Designing an antibody against a bacterial MoaD/ThiS family protein

The surface this antibody covers on its target, a bacterial MoaD/ThiS family protein, is made of short helical stretches, the loops around them and a piece of strand. It mixes acidic, basic and hydrophobic side chains. Every structure and binding effect described here is computed, and none has been measured.

The target sequence: MGVRFQPVGLLKSYCRDLMDPDGSIPLAGREGDTLEVVCRDLGLPVKMISLFLVNGLPQNRTYCLRAGDLVKCVALIGGG

The starting antibody, an Fv of heavy and light variable domains: VH: EVQLVQSGAEVKKPGASVKVSCKASGYTFLNVIMHWVRQAPGQGLEWMGRIVPYNGNTNYAQKFQGRVTMTRDTSISTAYMELSRLRSDDTAVYYCARAILDYWGQGTLVTVSS VL: QSVLTQPPSVSEAPRQRVTISCSGSSSDSEGLLIHWYQQLPGKAPKLLIYYNDERPAGVSDRFSGSKSGTSASLAISGLQSEDEADYYCAAEDTSLGVWVFGGGTKLTVL

Co-folded model of the target and the binder:
Amino acid sequence: MGVRFQPVGLLKSYCRDLMDPDGSIPLAGREGDTLEVVCRDLGLPVKMISLFLVNGLPQNRTYCLRAGDLVKCVALIGGG
Amino acid sequence: EVQLVQSGAEVKKPGASVKVSCKASGYTFLNVIMHWVRQAPGQGLEWMGRIVPYNGNTNYAQKFQGRVTMTRDTSISTAYMELSRLRSDDTAVYYCARAILDYWGQGTLVTVSS
Amino acid sequence: QSVLTQPPSVSEAPRQRVTISCSGSSSDSEGLLIHWYQQLPGKAPKLLIYYNDERPAGVSDRFSGSKSGTSASLAISGLQSEDEADYYCAAEDTSLGVWVFGGGTKLTVL
């Protein structure tokens, strides 16, 4: 029902204690917030994210979350 | 609007414990890390540790391991920091701050004196 | 863990520009993302710059941040008397899961 965030690869280091065993972070009550705001709240630096996939589709940092969204975050390769 | 409201000032004797509260409003408490930072009089900021509200996981600065306990009550959106075996150099203002330290509580002065 | 070093004080005349440095203690600090905080006398700190160079809504564009290698800088242009404050840099060391602060810099506007 709620939004789930899944940091991938190197981004997991920013979310060490936040993730469930399946590697995702449940985010109740975040519908209507942008990906950028949520990342800041989670301590995920948006500038290190090359790609957001929302339900498998690319979105930018200003996308407003909807109920049931699954978000994957992919890091910049070699961009630190 | 995001607000973090802390409990009032405390005066303690050496060897006692103190528990400071931080009530959050204006955002989803469960989803946002809460930090505790202190500042001794005339000194800089010192990170003490943080708690993840939704699962209670903590990480403490090495200096405070064994003396600090951070907890929360999710039903009232409140974080707590307890520091035990107080000594005079624990006299400081104690702040809660969330996420990337983007919002801060007003601070709680804890004075430890004999 | 990383150490962040700041000058203890800086001063500059009104309307001028000042920079405040924040230097990491080792090559490992090249990957740190630096945040900057202003602390007015008697007040809680306030976020000015995050992730090296991002500015939150409501913070004047007179404040800017940058980072090169292990060294970060906060720049304040058009100095005003209300800019007199202590300024702290900070970063999360993600390898240890801890946060560190610089020692702080007192800014005086002469």

Antibody residues carry H: for the heavy chain or L: for the light, numbered sequentially along each chain, and target residues have no prefix. At the start, the heavy chain covers Asp17, Leu18, Asp20, Pro26 and Leu27, along with Arg40 and Asp41. The light chain meets Ser13, Tyr14, Arg40, Pro45 and Lys47. Each step makes one or more replacements in the parent, the best design so far, and is judged against it.

What happens with H:N31W, in CDR-H1?

Prediction: the modelled interaction gets weaker. H:Asn31 rests against Leu27 and hydrogen bonds to the backbone of Ala28. Tryptophan keeps both contacts and reaches Pro26, while L:Glu54 loses touch with Lys47. The bulky ring may disturb the fit elsewhere, though the local contacts do not explain the loss. The parent stays.

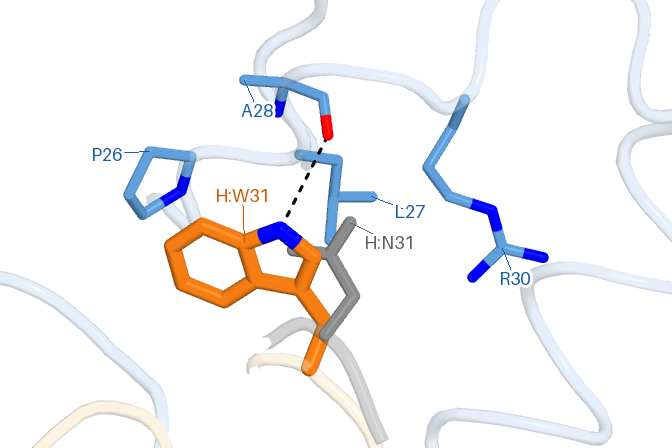
H:N31W beside Pro26, Leu27, Ala28 and Arg30, with the old side chain in gray, the new one in orange and target residues in blue. Throughout, dashed lines are the polar contacts of just the one model drawn; a bond that most other predictions lack is treated as absent in the text.

How does H:R50T, in CDR-H2, fare?

Prediction: little changes. The salt bridge from H:Arg50 to Asp17 goes, as the short threonine makes no lasting contact, and H:Ile33 comes away from Leu18. This ion pair seems to contribute little, perhaps because pairing charges barely repays the cost of taking them out of water. Arginine is retained.

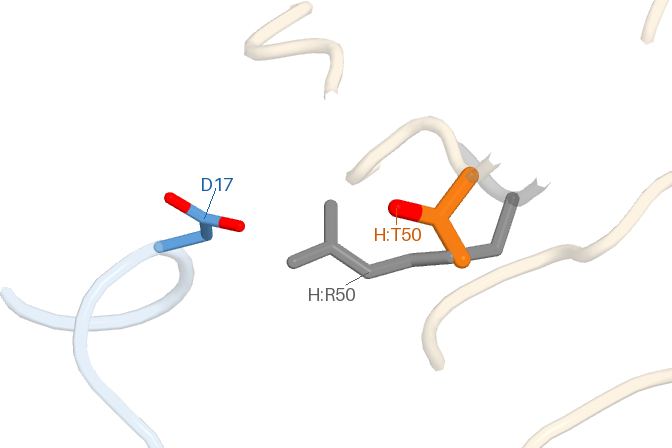
H:R50T with the target's Asp17.

What about H:Y54R + H:L101P + L:E92H, in CDR-H2, CDR-H3 and CDR-L3?

Prediction: a gain in modelled binding. H:Arg54 still lies against Pro26 but lacks the tyrosine's hydrogen bond to Asp20. L:His92 settles against Tyr14, which the glutamate only grazed, and position H:101 has no stable target contact before or after. H:Asp102 now meets Arg40, while H:Asn55 and L:Thr94 lose hydrogen bonds to Asp17 and Arg16, respectively. Better packing on Tyr14 or a stiffer CDR-H3 could be responsible, but the effects cannot be separated. All three replacements enter the parent.

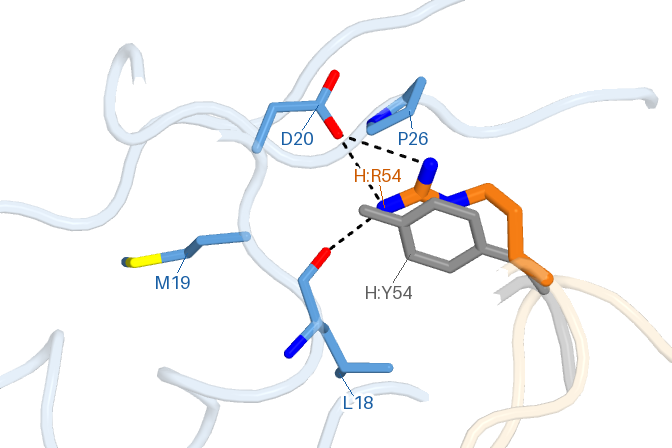
H:Y54R among Leu18, Met19, Asp20 and Pro26.

What follows from H:N57S + L:Y50W + L:Y51R, in CDR-H2, the light framework and CDR-L2?

Prediction: a large loss, with no reliable placement of the antibody on the target. In the parent, H:Asn57 has no persistent contact, L:Tyr50 leans on Arg40, and L:Tyr51 lies against Pro45 and Lys47. Putting arginine beside a basic patch while enlarging its neighbour could spoil the fit, but no single replacement can be blamed. The set is dropped.

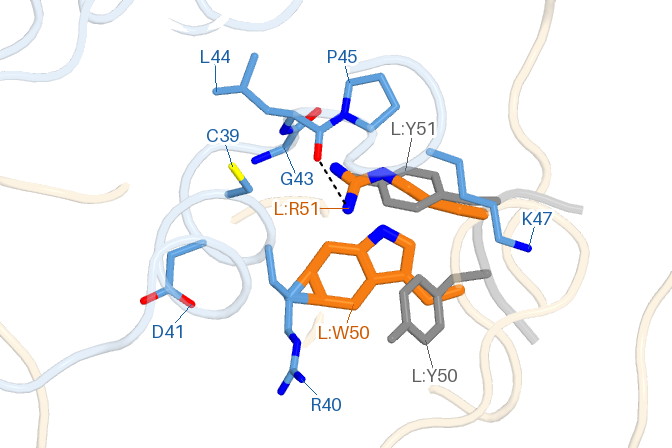
L:Y51R and L:Y50W near Arg40, Asp41, Pro45 and Lys47.

Where does H:N31T + H:R54Y + L:H92E, which includes two returns to starting residues, leave the design?

Prediction: about level with the parent. H:Thr31 keeps contact with Leu27 and trades the hydrogen bond to Ala28 for one to Arg30. H:Tyr54 bonds to the Leu18 backbone and nestles against Ile25 and Pro26, while L:Glu92 only brushes Tyr14. H:Asn55 and H:Asn57 regain their bonds to Asp17, and H:Asp102 leaves Arg40. Either H:Pro101, still present, accounts for much of the earlier gain, or the threonine makes up for the reversals. The parent is unchanged.

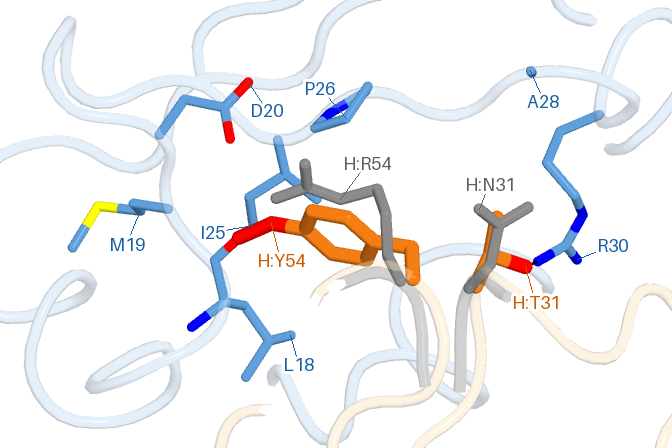
H:N31T and H:R54Y with Leu18, Asp20, Ile25, Pro26, Ala28 and Arg30.

What does H:T28R do in CDR-H1?

Prediction: no appreciable difference. Threonine touches Ala28, whereas the longer arginine lies along Gly29 and Arg30. Exchanging one contact at the rim for another appears to be an even trade, and threonine stays.

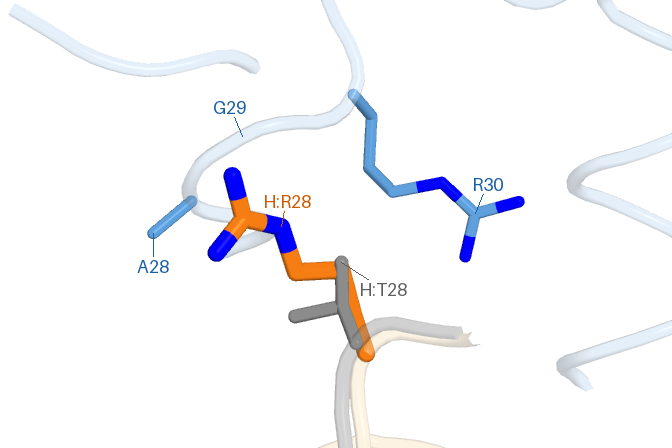
H:T28R next to Ala28, Gly29 and Arg30.

How does the design respond to L:Y51W, in CDR-L2?

Prediction: the modelled interaction gets stronger. Tryptophan preserves the tyrosine's contacts with Pro45 and Lys47, including a backbone hydrogen bond to Lys47, and extends over Arg40, Gly43 and Leu44. Its broad, flat ring probably suits this patch by covering exposed backbone and the hydrocarbon parts of side chains together. L:Trp51 is carried forward.

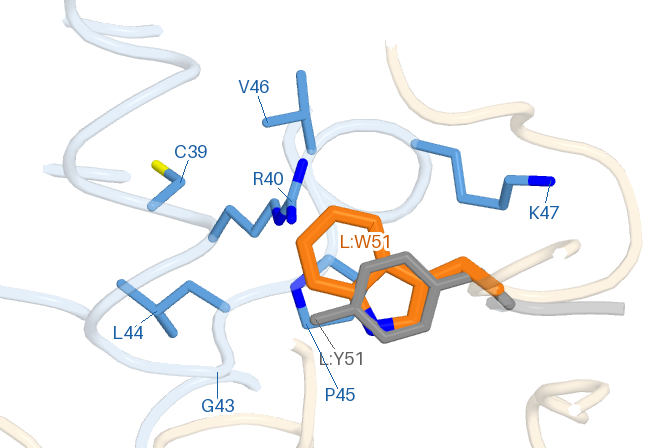
L:Y51W against Arg40, Gly43, Leu44, Pro45 and Lys47.

What comes of L:W51L at the same position?

Prediction: modelled binding falls sharply. Leucine keeps the backbone hydrogen bond to Lys47, but its side chain reaches only Pro45. Being hydrophobic is apparently not enough here, and the comparison of leucine, tyrosine and tryptophan points to aromatic area as what counts. Tryptophan remains.

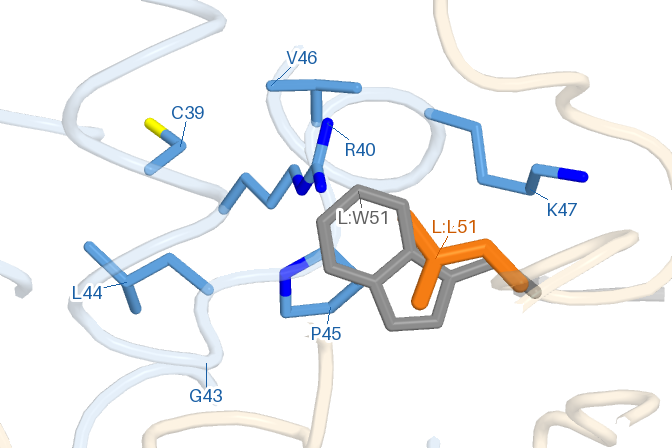
L:W51L with Arg40, Gly43, Leu44, Pro45 and Lys47.

What is the effect of H:A99R, in CDR-H3?

Prediction: a large loss, and the complex no longer has a dependable arrangement. H:Ala99 sits against Asp41, so arginine might seem a natural partner. The likely difficulty is space, since a long side chain may not fit where a methyl group meets the target. Alanine is kept.

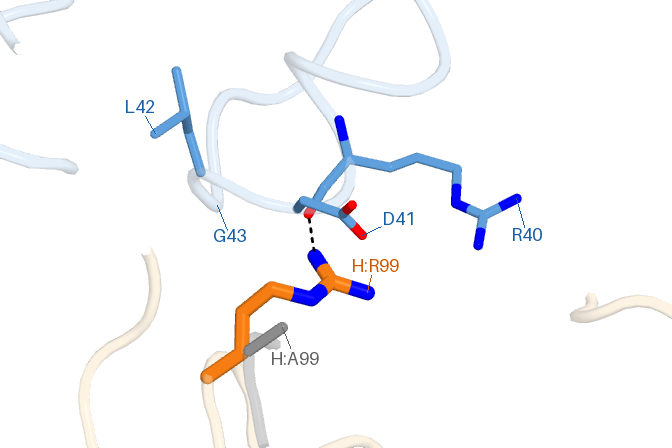
H:A99R beside Arg40, Asp41, Leu42 and Gly43.

How does H:Y103R + L:L33V + L:D53Y, in CDR-H3, CDR-L1 and CDR-L2, compare?

Prediction: the modelled interaction is much weaker. H:Arg103 lacks even the tyrosine's faint contact with Arg40. L:Val33 touches Tyr14 where leucine touched Pro45, and L:Tyr53 offers nothing in place of the aspartate's salt bridge to Lys47. L:Trp51 also loses Gly43 and its bond to Lys47, and H:Asp102 parts from Arg40. The damage seems spread across this side of the interface, with no one culprit isolated. None of these is adopted.

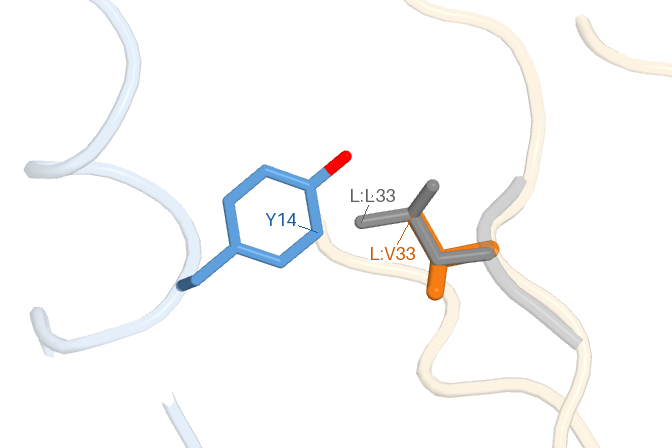
L:L33V with Tyr14, the old binder laid onto the new pose.

What does L:D53L do on its own?

Prediction: a loss in modelled affinity. The salt bridge to Lys47 gives way to a glancing contact, and nearby L:Trp51 loses both its packing and its hydrogen bond with that lysine. A hydrophobic side chain may suit this charged edge poorly and unsettle the loop. Aspartate stays.

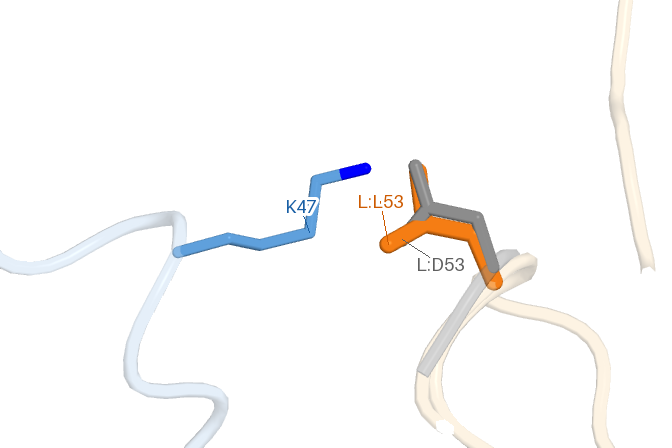
L:D53L with the target's Lys47.

And L:L33F, in CDR-L1?

Prediction: essentially no change. Phenylalanine keeps Pro45 and adds Tyr14, Lys47 and Met48, and L:Glu54 forms a salt bridge with Lys47. However, L:Trp51 loses its backbone hydrogen bond. The gains and the loss may cancel, so touching more residues need not improve a design. The parent keeps leucine.

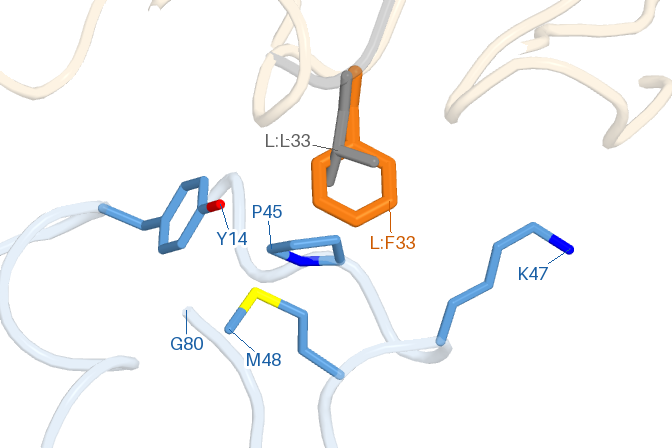
L:L33F among Tyr14, Pro45, Lys47, Met48 and Gly80.

What happens with H:I33R, in CDR-H1?

Prediction: a gain in expected binding strength. Isoleucine simply rests on Leu18. Arginine keeps that contact, forms a salt bridge with Asp17 and hydrogen bonds to the backbones of Tyr14 and Leu42. It plausibly fits because its hydrocarbon stem can cover the leucine while its charged tip reaches carbonyl oxygens in two helical stretches. H:Arg33 joins the parent.

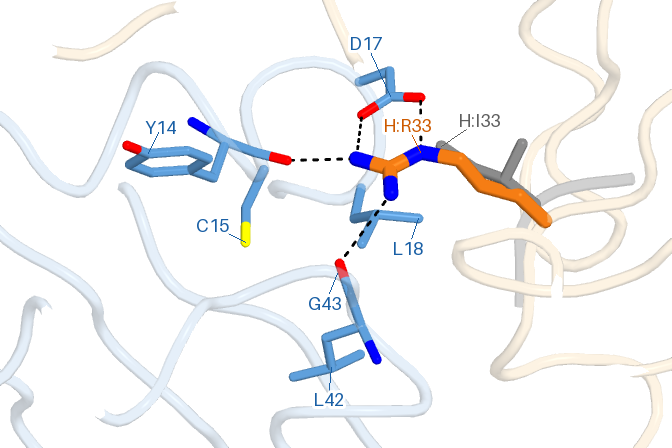
H:I33R with Tyr14, Asp17, Leu18 and Leu42.

How does L:D53K, a charge reversal in CDR-L2, fare?

Prediction: modelled binding holds about steady. The salt bridge to Lys47 disappears and the lysine finds no lasting partner, yet no other contact is lost. This suggests that the earlier trouble with leucine came from its hydrophobicity or its effect on L:Trp51, more than from the missing ion pair. Aspartate is retained.

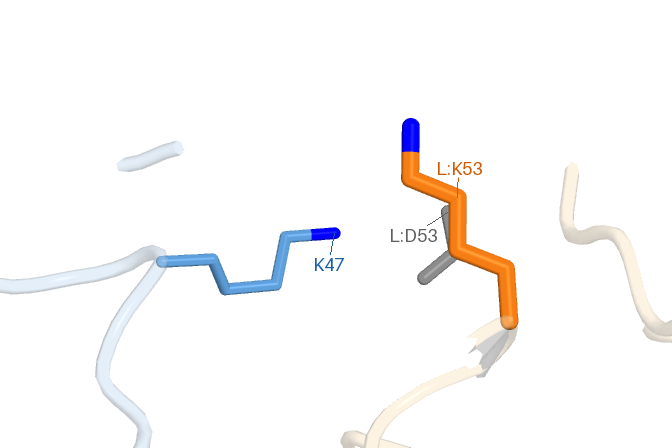
L:D53K with the target's Lys47.

What follows from H:R33G + H:R98I + L:D53Y, in CDR-H1, CDR-H3 and CDR-L2?

Prediction: a steep drop in modelled binding. None of the new residues holds a contact with the target. The whole H:Arg33 network goes, as do the salt bridges from H:Arg98 to Asp41 and L:Asp53 to Lys47. The antibody shifts, with H:Arg50 no longer lying against Asp17 nor H:Asp102 against Arg40. Losing H:Arg33 probably matters, given its earlier benefit, but the shares are unknown. The parent stands.

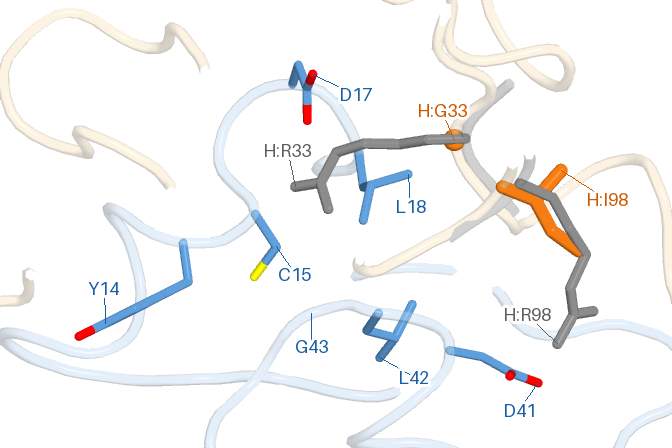
H:R33G and H:R98I with Tyr14, Asp17, Leu18, Asp41 and Leu42.

What about H:V52L + H:D102W + H:Y103L, in CDR-H2 and CDR-H3?

Prediction: the modelled interaction becomes far weaker. H:Leu52 keeps the valine's contact with Leu18 but loses Asp17. H:Trp102 still touches Arg40 and removes a negative charge close to Asp41, but gives up the aspartate's salt bridge to Arg40. H:Leu103 loses the tyrosine's slight touch on Arg40, and L:His92 leaves Tyr14. Extra bulk may displace the loops, though these replacements cannot be judged separately. They are set aside.

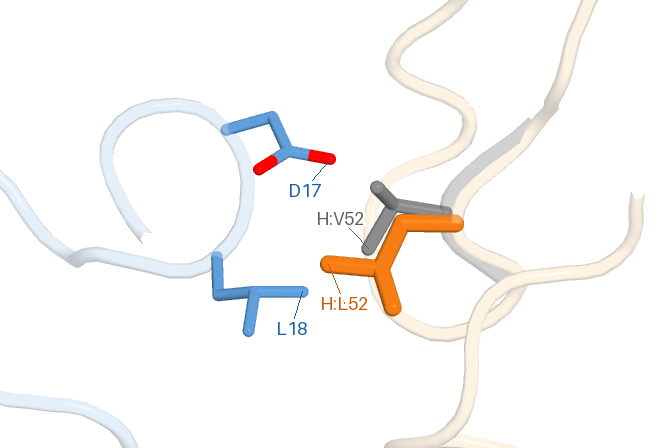
H:V52L beside Asp17 and Leu18.

The best design overall carries H:I33R + H:Y54R + H:L101P + L:Y51W + L:E92H. It shows a large predicted gain over the start, and its interface is modelled with confidence.

Its sequence: VH: EVQLVQSGAEVKKPGASVKVSCKASGYTFLNVRMHWVRQAPGQGLEWMGRIVPRNGNTNYAQKFQGRVTMTRDTSISTAYMELSRLRSDDTAVYYCARAIPDYWGQGTLVTVSS VL: QSVLTQPPSVSEAPRQRVTISCSGSSSDSEGLLIHWYQQLPGKAPKLLIYWNDERPAGVSDRFSGSKSGTSASLAISGLQSEDEADYYCAAHDTSLGVWVFGGGTKLTVL

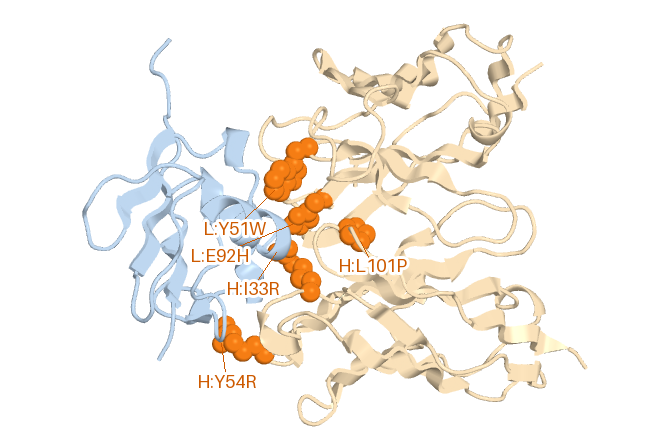
The whole final complex, with the target in pale blue, the antibody in pale orange and side chains that differ from the start as orange spheres.

So what does this target want? The predictions most clearly favor arginine at H:33, reaching Asp17 and the backbones of Tyr14 and Leu42, and a large aromatic at L:51, with tryptophan covering Arg40 and Gly43 through Pro45. They also favor keeping H:99 small against Asp41 and L:53 polar, with either charge tolerated.

The favored design retains H:Val52 on Leu18, L:Tyr50 on Arg40, and salt bridges from H:Arg98 to Asp41 and H:Asp102 to Arg40, although none is tested alone. H:Pro101, L:His92 and H:Arg54, which pairs with Asp20 in the final model, are supported only as a group. Positions H:28, H:50 and L:33 each tolerate another side chain.

The predictions argue against tryptophan at H:31, arginine at H:99, and leucine at L:51 or L:53. They favor side chains that fit the available space and leave their neighbours' contacts intact, over those that merely add bulk or an opposite charge.